The target is an NADH-flavin reductase from Betaproteobacteria, possibly a single domain of it, whose residues are written without a prefix: MVVGGAGSLEVAPGVQLVDTPEFPEQWKASALGAREALNLLRAETELNWTLLSPSAMLQPGQRTGQFRLGKDQLLVDAEGNSHISVEDYAVAMIDELEKGEHPRSRFTVGY

The starting antibody Fv, with heavy (H:) and light (L:) chains each numbered sequentially, is: VH: EVQLVESGGGLVQPGGSLRLSCAASGYTIDAYGINWVRQAPGKGLEWMGWILAKKDKTIYADSVKGRFTFSLDTSKSTAYLQMNSLRAEDTAVYYCARKTIFSFLSYWGQGTLVTVSS VL: DIQMTQSPSSLSASVGDRVTITCKASQNVDDFLAWYQQKPGKAPKALIYSGFFKASGVPYRFSGSGSGTDFTLTISSLQPEDFATYYCQQRSKYTYTFGQGTKVEIK

Predicted complex (target, then binder):
């Protein structure tokens, strides 16, 4: 189980979050590195990896247990924001460790 | 390149109506929230509300609720602000601004002046 | 409603000075605070969001800090182009509220 970044999630077909002009400059190098790490994992043939990407904003908040799961596209809520609490990110991670529903794939979590 | 251009400002009498336009280019207008912000001469910024058509959501600030209406025409890539029952205190430069998924206003138009005077 | 109070309302400073502007929220807004710069006759320009992230193209001398109710914008070495009015803005839930602004003038 790998903690992923949001930068490789798509905001539109073929457009990744890290490549948008709104993406913060101070995080860009880290996000590009996380994108490359995912690319390397996708070439892996022997390890049973799973990677969980957060929403665009991952911040301390509350544990609600109520969130959505996605694949390669950025989750956006009814207000047009992309966010998840650190607590609920951890719940999604523990749920996957118990259920194993995303073998050799990246998934994402958001409200 | 994302651009927003306001138009439709001018002089209007108290009690009158005016419709402002915000023409958007460089992105799909219904995918991001469009905010309206006004600034009375010599005063600070006042948020008026936002519309996000793709989520069918519109929020108005209390100061304009009931008198002002936001709408979108996606075929023309244009947001509209309908202002009714205008008052002298509505005199301001009106801006449209696009909200990002990071919840800040990253792109602003140049503003259009509305003057409400006898 | 959440009220945003900026301090000071105005200040005079010289080129090269360190400038600090504060913004206080009437209730907890977590990290959902942005800073904007506005020059006369121009639209506002985003500087900082979520308390400390710089918007694209913002000079290194601008920094943001704080969370909850107390936030600070710092300009480490004031430049001639930094004379402007600065606004904080909260986003908590569905509404946005601007502070009253801080005018930075040349001494």
């Amino acid at each position: 189980m790998v903690v992923g970044g949001a930068g490789s999630l798509e905001v539109a077909p073929g457009v990744q979050l890290v490549d948008t002009p709104e993406f913060p400059e101070q995080w860009k190098a880290s996000a590009l590195g996380a994108r490359e790490a995912l690319n390397l994992l996708r070439a892996e043939t022997e390890l049973n990896w799973t990677l969980l990407s957060p929403s665009a904003m991952l911040q301390p908040g509350q544990r609600t247990g109520q969130f959505r799961l996605g694949k390669d596209q950025l989750l956006v809520d009814a207000e047009g924001n992309s966010h998840i609490s650190v607590e609920d990110y951890a719940v999604a991670m523990i749920d996957e460790l118990e259920k194993g529903e995303h073998p050799r794939s990246r998934f994402t979590v958001g409200y | 390149e994302v651009q927003l251009v306001e138009s439709g400002g001018g002089l209007v009498q108290p009690g009158g109506s005016l419709r402002l336009s915000c023409a958007a280019s460089g992105y799909t207008i219904d995918a991001y929230g469009i905010n309206w912000v006004r600034q009375a001469p010599g005063k600070g910024l006042e948020w008026m509300g936002w519309i996000l058509a793709k989520k069918d959501k519109t929020i108005y600030a209390d100061s304009v609720k009931g008198r002002f209406t936001f709408s979108l025409d996606t075929s023309k890539s244009t947001a509209y602000l309908q202002m009714n029952s205008l008052r002298a205190e509505d005199t301001a430069v009106y801006y449209c601004a696009r909200k990002t998924i990071f919840s800040f206003l990253s792109y602003w138009g140049q503003g259009t002046l509305v003057t409400v005077s006898s | 409603d959440i009220q945003m109070t900026q301090s000071p309302s105005s200040l005079s400073a010289s080129v090269g000075d360190r400038v600090t502007i504060t913004c206080k929220a009437s209730q907890n807004v977590d990290d959902f605070l942005a800073w904007y710069q506005q020059k006369p006759g121009k639209a506002p320009k985003a500087l900082i969001y979520s308390g400390f992230f710089k918007a694209s193209g913002v000079p290194y001398r601008f920094s943001g800090s704080g969370s909850g109710t107390d936030f600070t914008l710092t300009i480490s070495s004031l430049q001639p182009e930094d004379f402007a009015t600065y606004y904080c803005q909260q986003r908590s839930k569905y509404t946005y509220t601007f502070g009253q602004g801080t005018k930075v003038e040349i001494k």

All structures and binding outcomes here are computational predictions, and none has been measured.

Trial 1 substitutes I to M at position H:101 and S to L at position H:103, both in CDR-H3, and is predicted to weaken binding. In the starting design, H:I101 rests against L74 and forms a backbone hydrogen bond with the strand residue S82, while H:S103 hydrogen-bonds to N81. The variant cannot be placed reliably on the target. Leucine has no hydroxyl for N81 and methionine is longer than isoleucine, so either could disturb the loop's fit. The starting design remains the incumbent.

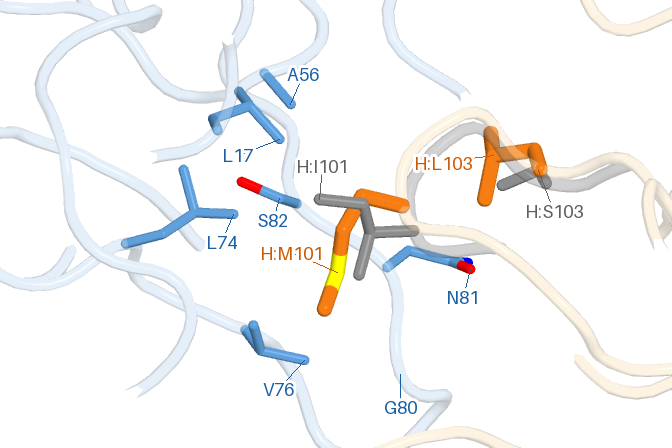
I to M at H:101 and S to L at H:103 are shown near L74, N81 and S82, with old side chains gray, new ones orange and target residues blue. Each close-up shows one of several predicted models, with close polar atoms joined by dashes; some don't hold up in repeat predictions, and the text doesn't count them.

Trial 2 pairs W to F at position H:50 (CDR-H2) with S to D at position L:50 (CDR-L2). Predicted binding is weaker, and neither is kept. H:W50 lies at the edge of A78 and E79, and L:S50 grazes M57 and Q59. No dependable complex emerges for the variant. A charge beside the nonpolar M57 may be costly, but such light contacts explain little.

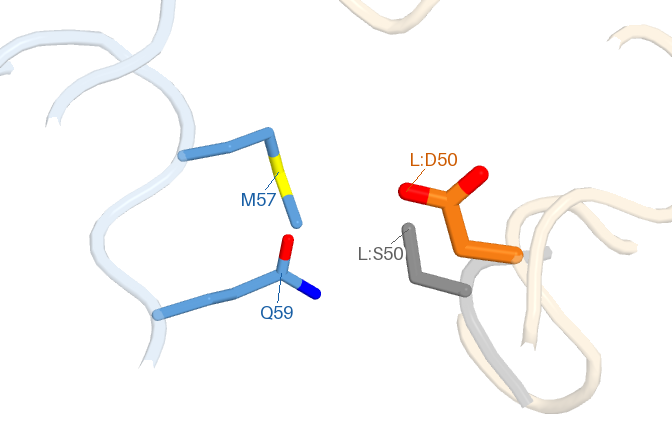
S to D at L:50 is shown with M57 and Q59.

Trial 3, S to R at position H:106 (CDR-H3) with F to Y at position L:53 (CDR-L2), leaves predicted binding about the same. The arginine trades a glancing contact with E22 for one with P21 and forms no salt bridge. The tyrosine keeps the phenylalanine's contacts with W27 and M57 but loses P24. The incumbent stands.

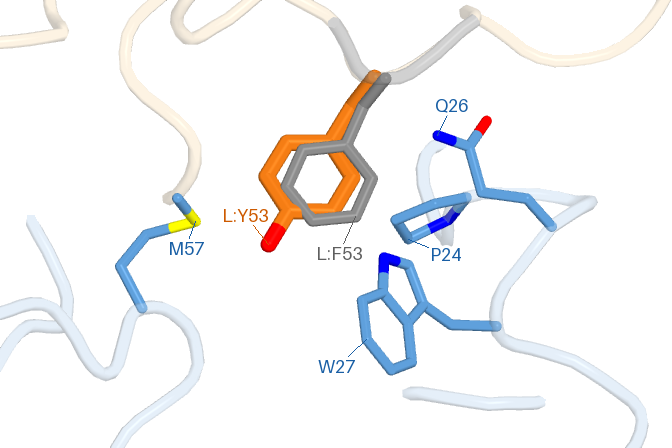
F to Y at L:53 is shown with P24, Q26, W27 and M57.

Trial 4 substitutes L to Y at position H:52 in CDR-H2, and the variant is predicted to bind more tightly. Leucine only skims the loop residues A78, E79 and G80, whereas tyrosine lies firmly against them. Alanine and glycine leave the backbone accessible, which probably suits a broad, flat ring. H:I101 also gains contact with L17. This design becomes the incumbent.

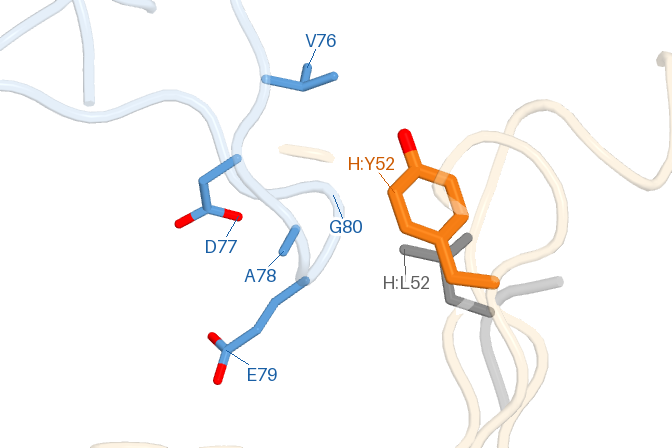
L to Y at H:52 is shown with the target loop from V76 to G80.

Trial 5 tests F to Y at position L:53 alone, and it is predicted to be harmless, with no clear benefit. The ring retains W27 and M57 and adds P24 and Q26. Elsewhere, L:S56 gains a hydrogen bond to the P21 backbone, while the L:Y94 backbone loses one to E79. These changes may offset each other, and the substitution is not carried forward.

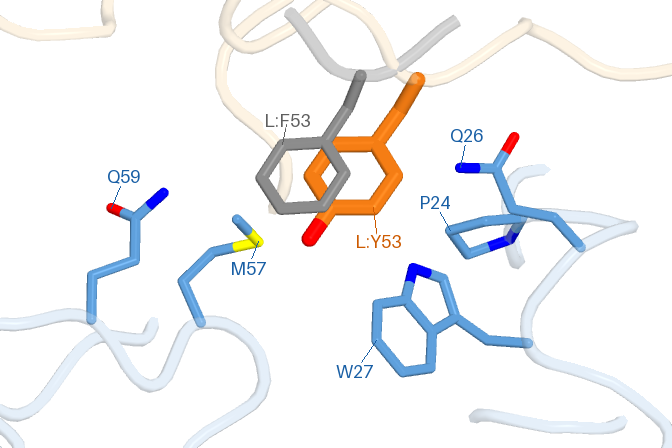
F to Y at L:53 is shown with P24, Q26, W27, M57 and Q59.

In trial 6, D to Y at position L:31 in CDR-L1 makes little difference to predicted binding. The larger side chain turns a marginal contact with Q59 into a substantial one, but the salt bridge between L:R91 and E79 disappears. Extra surface at this site brings no evident net gain, and the aspartate stays.

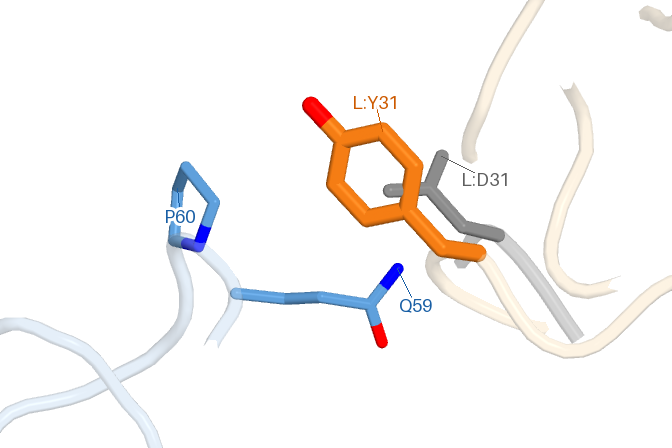
D to Y at L:31 is shown with Q59 and P60.

Trial 7 combines Y to H at position H:52 with Y to G at framework position L:49. The pair is predicted to bind far worse and is discarded. In the incumbent, H:Y52 covers A78 through G80 and L:Y49 leans on M57; the variant has no reliable binding geometry. Histidine is smaller and more polar than tyrosine, and glycine removes the side chain altogether, so lost aromatic surface at either site could be responsible.

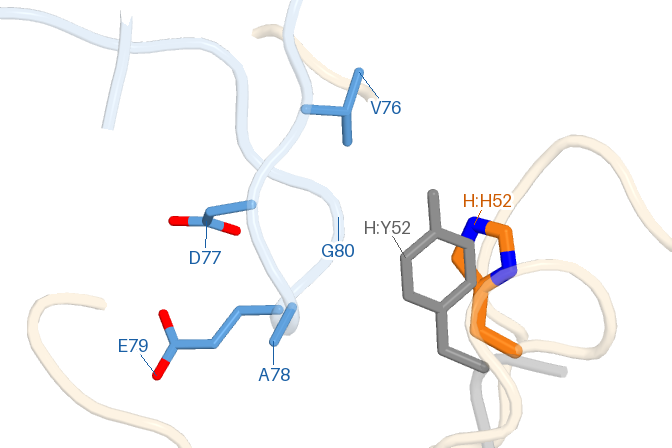
Y to H at H:52 is shown with the target loop from V76 to G80.

Trial 8 substitutes D to R at position L:30 in CDR-L1, with predicted binding essentially unchanged. The aspartate makes no persistent target contact, and the arginine only brushes P60. H:K57 gains contact with A78, while L:R91 loses its salt bridge to E79. The position seems too peripheral for charge reversal to matter, and the incumbent is retained.

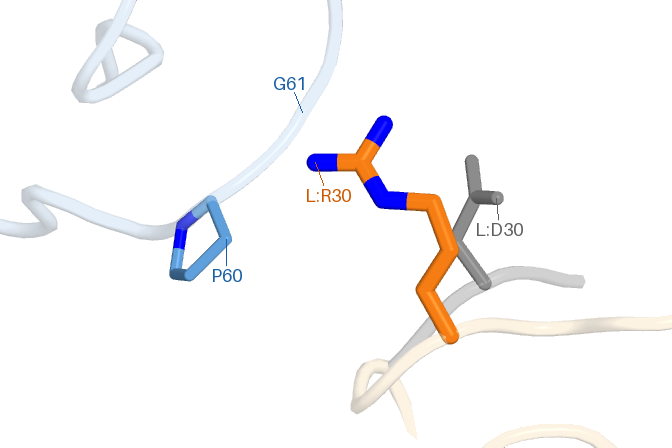
D to R at L:30 is shown with P60 and G61.

Trial 9 makes two CDR-H2 substitutions, Y to K at position H:52 and K to V at position H:55, and predicted binding is much weaker. H:K55 sits near the like-charged R68, but it also hydrogen-bonds to the V76 backbone and contacts V76, D77 and A78. Valine removes the charge along with the side-chain donor, while lysine at H:52 offers no flat face to A78 through G80. Either loss may explain why the complex is no longer modelled with confidence. Both are dropped.

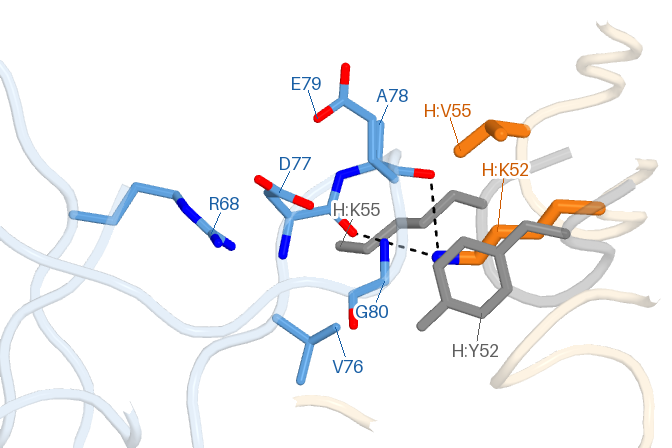
Y to K at H:52 and K to V at H:55 are shown with R68 and the loop from V76 to G80.

Trial 10, F to S at position H:102 with Y to P at position H:107, is predicted to be very harmful. Both sit in CDR-H3, where H:F102 occupies a largely nonpolar site formed by L17, E22, F23, P24, A56 and M57, and H:Y107 lies against E22. The variant finds no convincing placement. Serine would leave that site mostly empty, and proline could distort the loop, though their effects cannot be separated. The incumbent is unchanged.

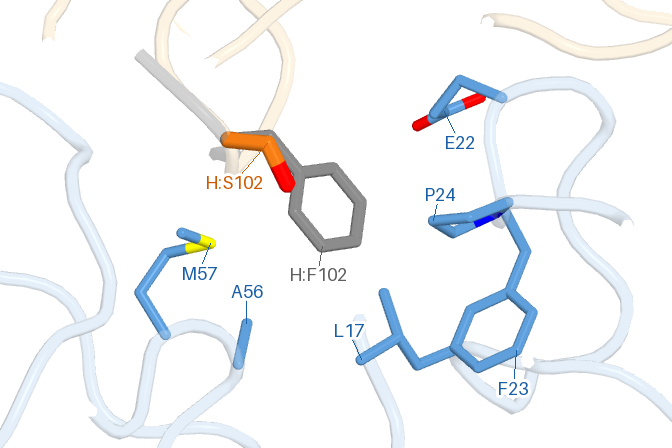
F to S at H:102 is shown with L17, E22, F23, P24, A56 and M57.

Trial 11 joins K to I at position H:57 (CDR-H2) with S to A at position L:50. The variant is predicted to bind much more weakly and is set aside. The original residues make only faint contacts, H:K57 with A78 and L:S50 with M57 and Q59, and the new complex is too uncertain to interpret. Both substitutions remove polar groups, but the contacts do not account for so large a loss.

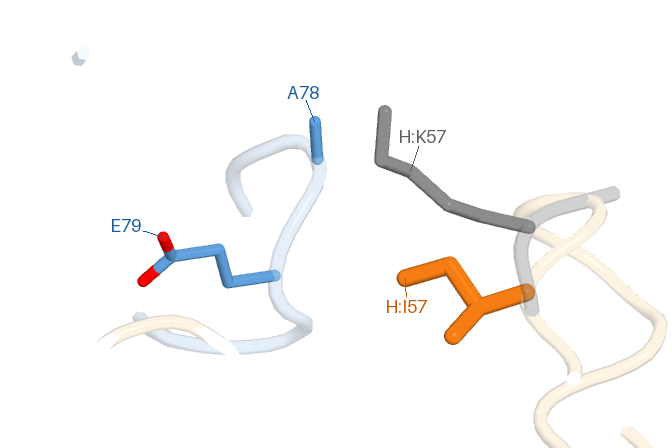
K to I at H:57 is shown with A78 and E79.

Trial 12 combines S to G at position H:103 with F to Y at position L:53 and is predicted to strengthen binding. Glycine gives up the serine's hydrogen bond to N81 and stays only loosely in contact, while the tyrosine adds Q59 to W27 and M57. The L:R91 salt bridge to E79 is lost. Because the tyrosine alone was neutral in trial 5, the gain probably involves the glycine, by itself or through the pairing. It may let CDR-H3 settle more comfortably, although the contacts do not show this. Both substitutions enter the incumbent.

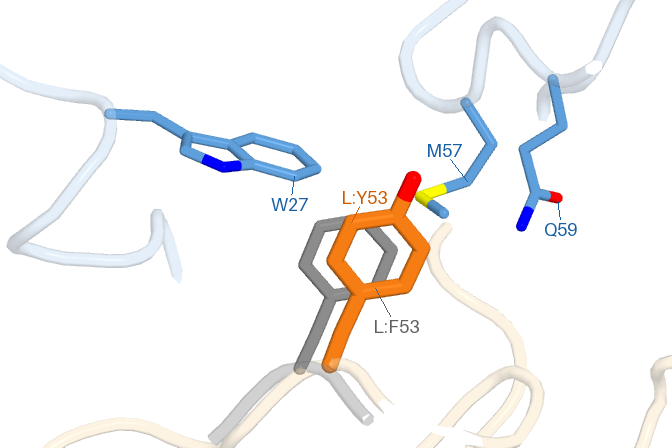
F to Y at L:53 is shown with W27, M57 and Q59.

In trial 13, K to I at position H:57 accompanies Y to L at position L:94 (CDR-L3), and the design is predicted to bind worse. Isoleucine merely grazes A78 and E79. Leucine still contacts E79, but the backbone hydrogen bond from L:94 is gone, and H:Y52 loses contact with A78. New hydrogen bonds from H:K99 to the G80 backbone and from H:Y107 to E22, plus the separation of H:K55 from R68, apparently do not compensate. Neither substitution is kept.

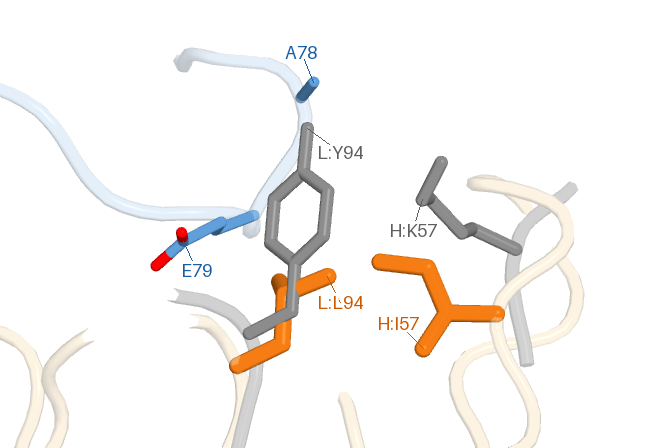
Y to L at L:94 and K to I at H:57 are shown with A78 and E79.

Trial 14 pairs Y to N at position H:32 (CDR-H1) with K to Y at position H:55. Predicted binding is far weaker, so the incumbent stays. H:Y32 lightly contacts V11 and E22, and H:K55 meets V76 and A78, with a hydrogen bond to the V76 backbone. The variant yields no trustworthy complex. A bulky ring at H:55 may crowd the target loop, but the loss of the H:32 ring could matter too.

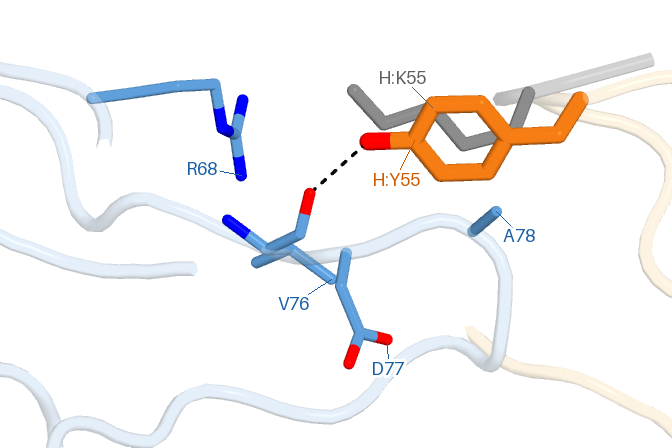
K to Y at H:55 is shown with R68, V76, D77 and A78.

Trial 15, F to R at position H:102 with Y to F at position L:53, is predicted to weaken binding and is not adopted. Arginine keeps contact with P24, A56 and M57 but loses L17, E22 and F23, and H:T100 also parts from E22. Phenylalanine at L:53 retains M57 and Q59 but not W27. The two rings performed alike at L:53 earlier, so the likelier cause is a charged side chain that incompletely fills the nonpolar site at H:102.

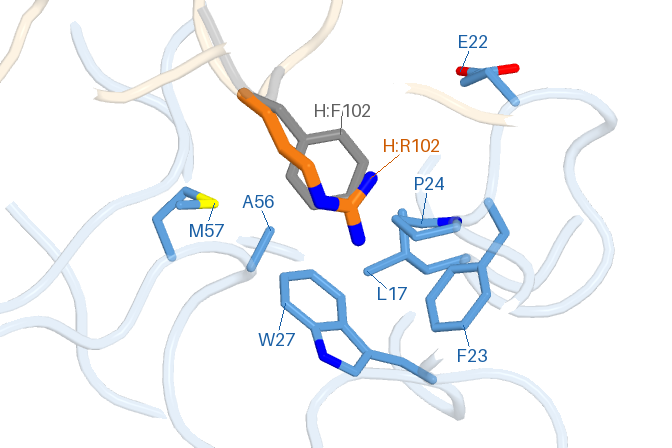
F to R at H:102 is shown with L17, E22, F23, P24, W27, A56 and M57.

Trial 16 substitutes Y to Q at position L:94 alone, which is predicted to be harmful. With tyrosine, this residue lies against E79 and hydrogen-bonds to it through the backbone; with glutamine, only a slight contact remains. Since leucine also lost that bond, the ring may help hold the backbone in position. The tyrosine is retained.

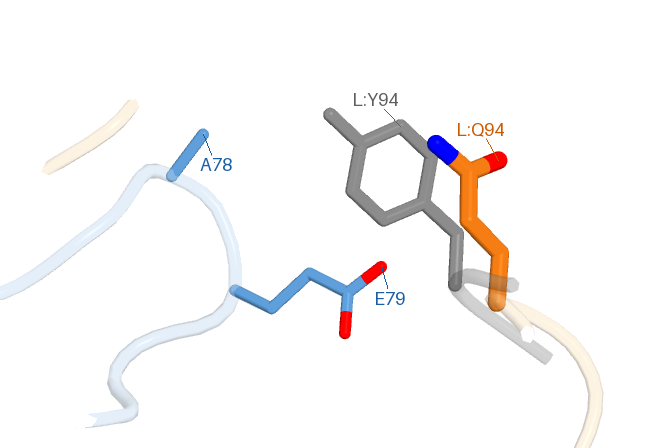
Y to Q at L:94 is shown with A78 and E79.

Trial 17 combines K to S at position H:55 with I to V at position H:101, and the variant is predicted to bind much more tightly. Serine removes the positive charge near R68, leaves V76, and sits against A78 with a hydrogen bond to its backbone. Valine keeps the L74 contact and the S82 backbone hydrogen bond while shedding isoleucine's other contacts with L17, V76 and S82. Elsewhere, H:K57 gains contact with A78, H:Y107 hydrogen-bonds to the E22 backbone, and L:Y96 hydrogen-bonds to E79. Smaller side chains and less repulsion may allow closer seating, but neither substitution can be credited alone. This design becomes the incumbent.

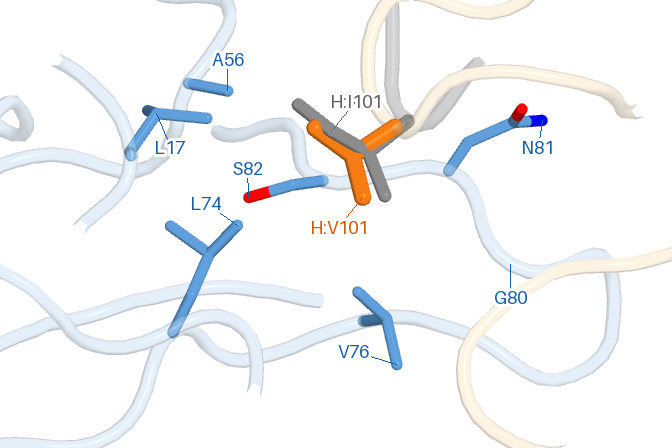
I to V at H:101 is shown with L17, A56, L74, V76, G80, N81 and S82.

Trial 18 applies D to R at position L:30 to the new incumbent, and predicted binding is about the same. Neither side chain makes a lasting contact with the target, consistent with the neutral result in trial 8. The aspartate stays.

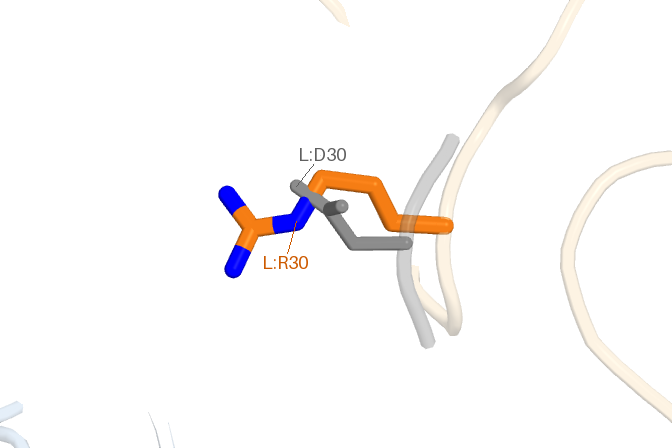
D to R at L:30 is shown, with no target residue near enough to be drawn.

The best design overall comes from trial 17 and carries H:Y52, H:S55, H:V101, H:G103 and L:Y53. It is predicted to bind far better than the starting design, with a confidently modelled interface: VH: EVQLVESGGGLVQPGGSLRLSCAASGYTIDAYGINWVRQAPGKGLEWMGWIYAKSDKTIYADSVKGRFTFSLDTSKSTAYLQMNSLRAEDTAVYYCARKTVFGFLSYWGQGTLVTVSS VL: DIQMTQSPSSLSASVGDRVTITCKASQNVDDFLAWYQQKPGKAPKALIYSGFYKASGVPYRFSGSGSGTDFTLTISSLQPEDFATYYCQQRSKYTYTFGQGTKVEIK

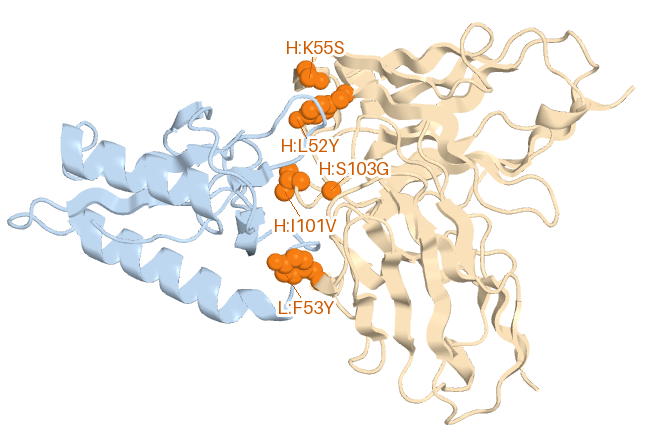
The final complex is shown with the target pale blue, the binder pale orange and the side chains that differ from the start as orange spheres.

The predictions favor a binder that fills the target's nonpolar site around L17, F23, P24, A56 and M57 with an aromatic side chain, here H:F102, while L:Y49 and a ring at L:53 cover M57 and W27. Beside it, the acidic E22 takes a salt bridge from H:R98, hydrogen bonds from H:Y32 and H:Y107, and contact from H:T100.

On the loop from A78 to N81, the predictions favor flat rings and hydrogen-bond donors. Tyrosines at H:52 and L:94 have the clearest support from single substitutions, and H:W50, H:K99 and L:Y96 complete the contacts around E79. Small residues are favored nearby, on evidence from paired substitutions: serine at H:55 against A78, valine at H:101 against L74 with its backbone bonded to S82, and glycine at H:103.

The predictions argue against replacing the rings at H:52, H:102 or L:94 with small, charged or flexible side chains. More tentatively, they disfavor longer side chains at H:101 and H:103, a positive charge or a hydrophobic residue at H:55, isoleucine at H:57, and replacing L:S50. Reversing the charge at L:30 or adding bulk at L:31 brings no predicted benefit.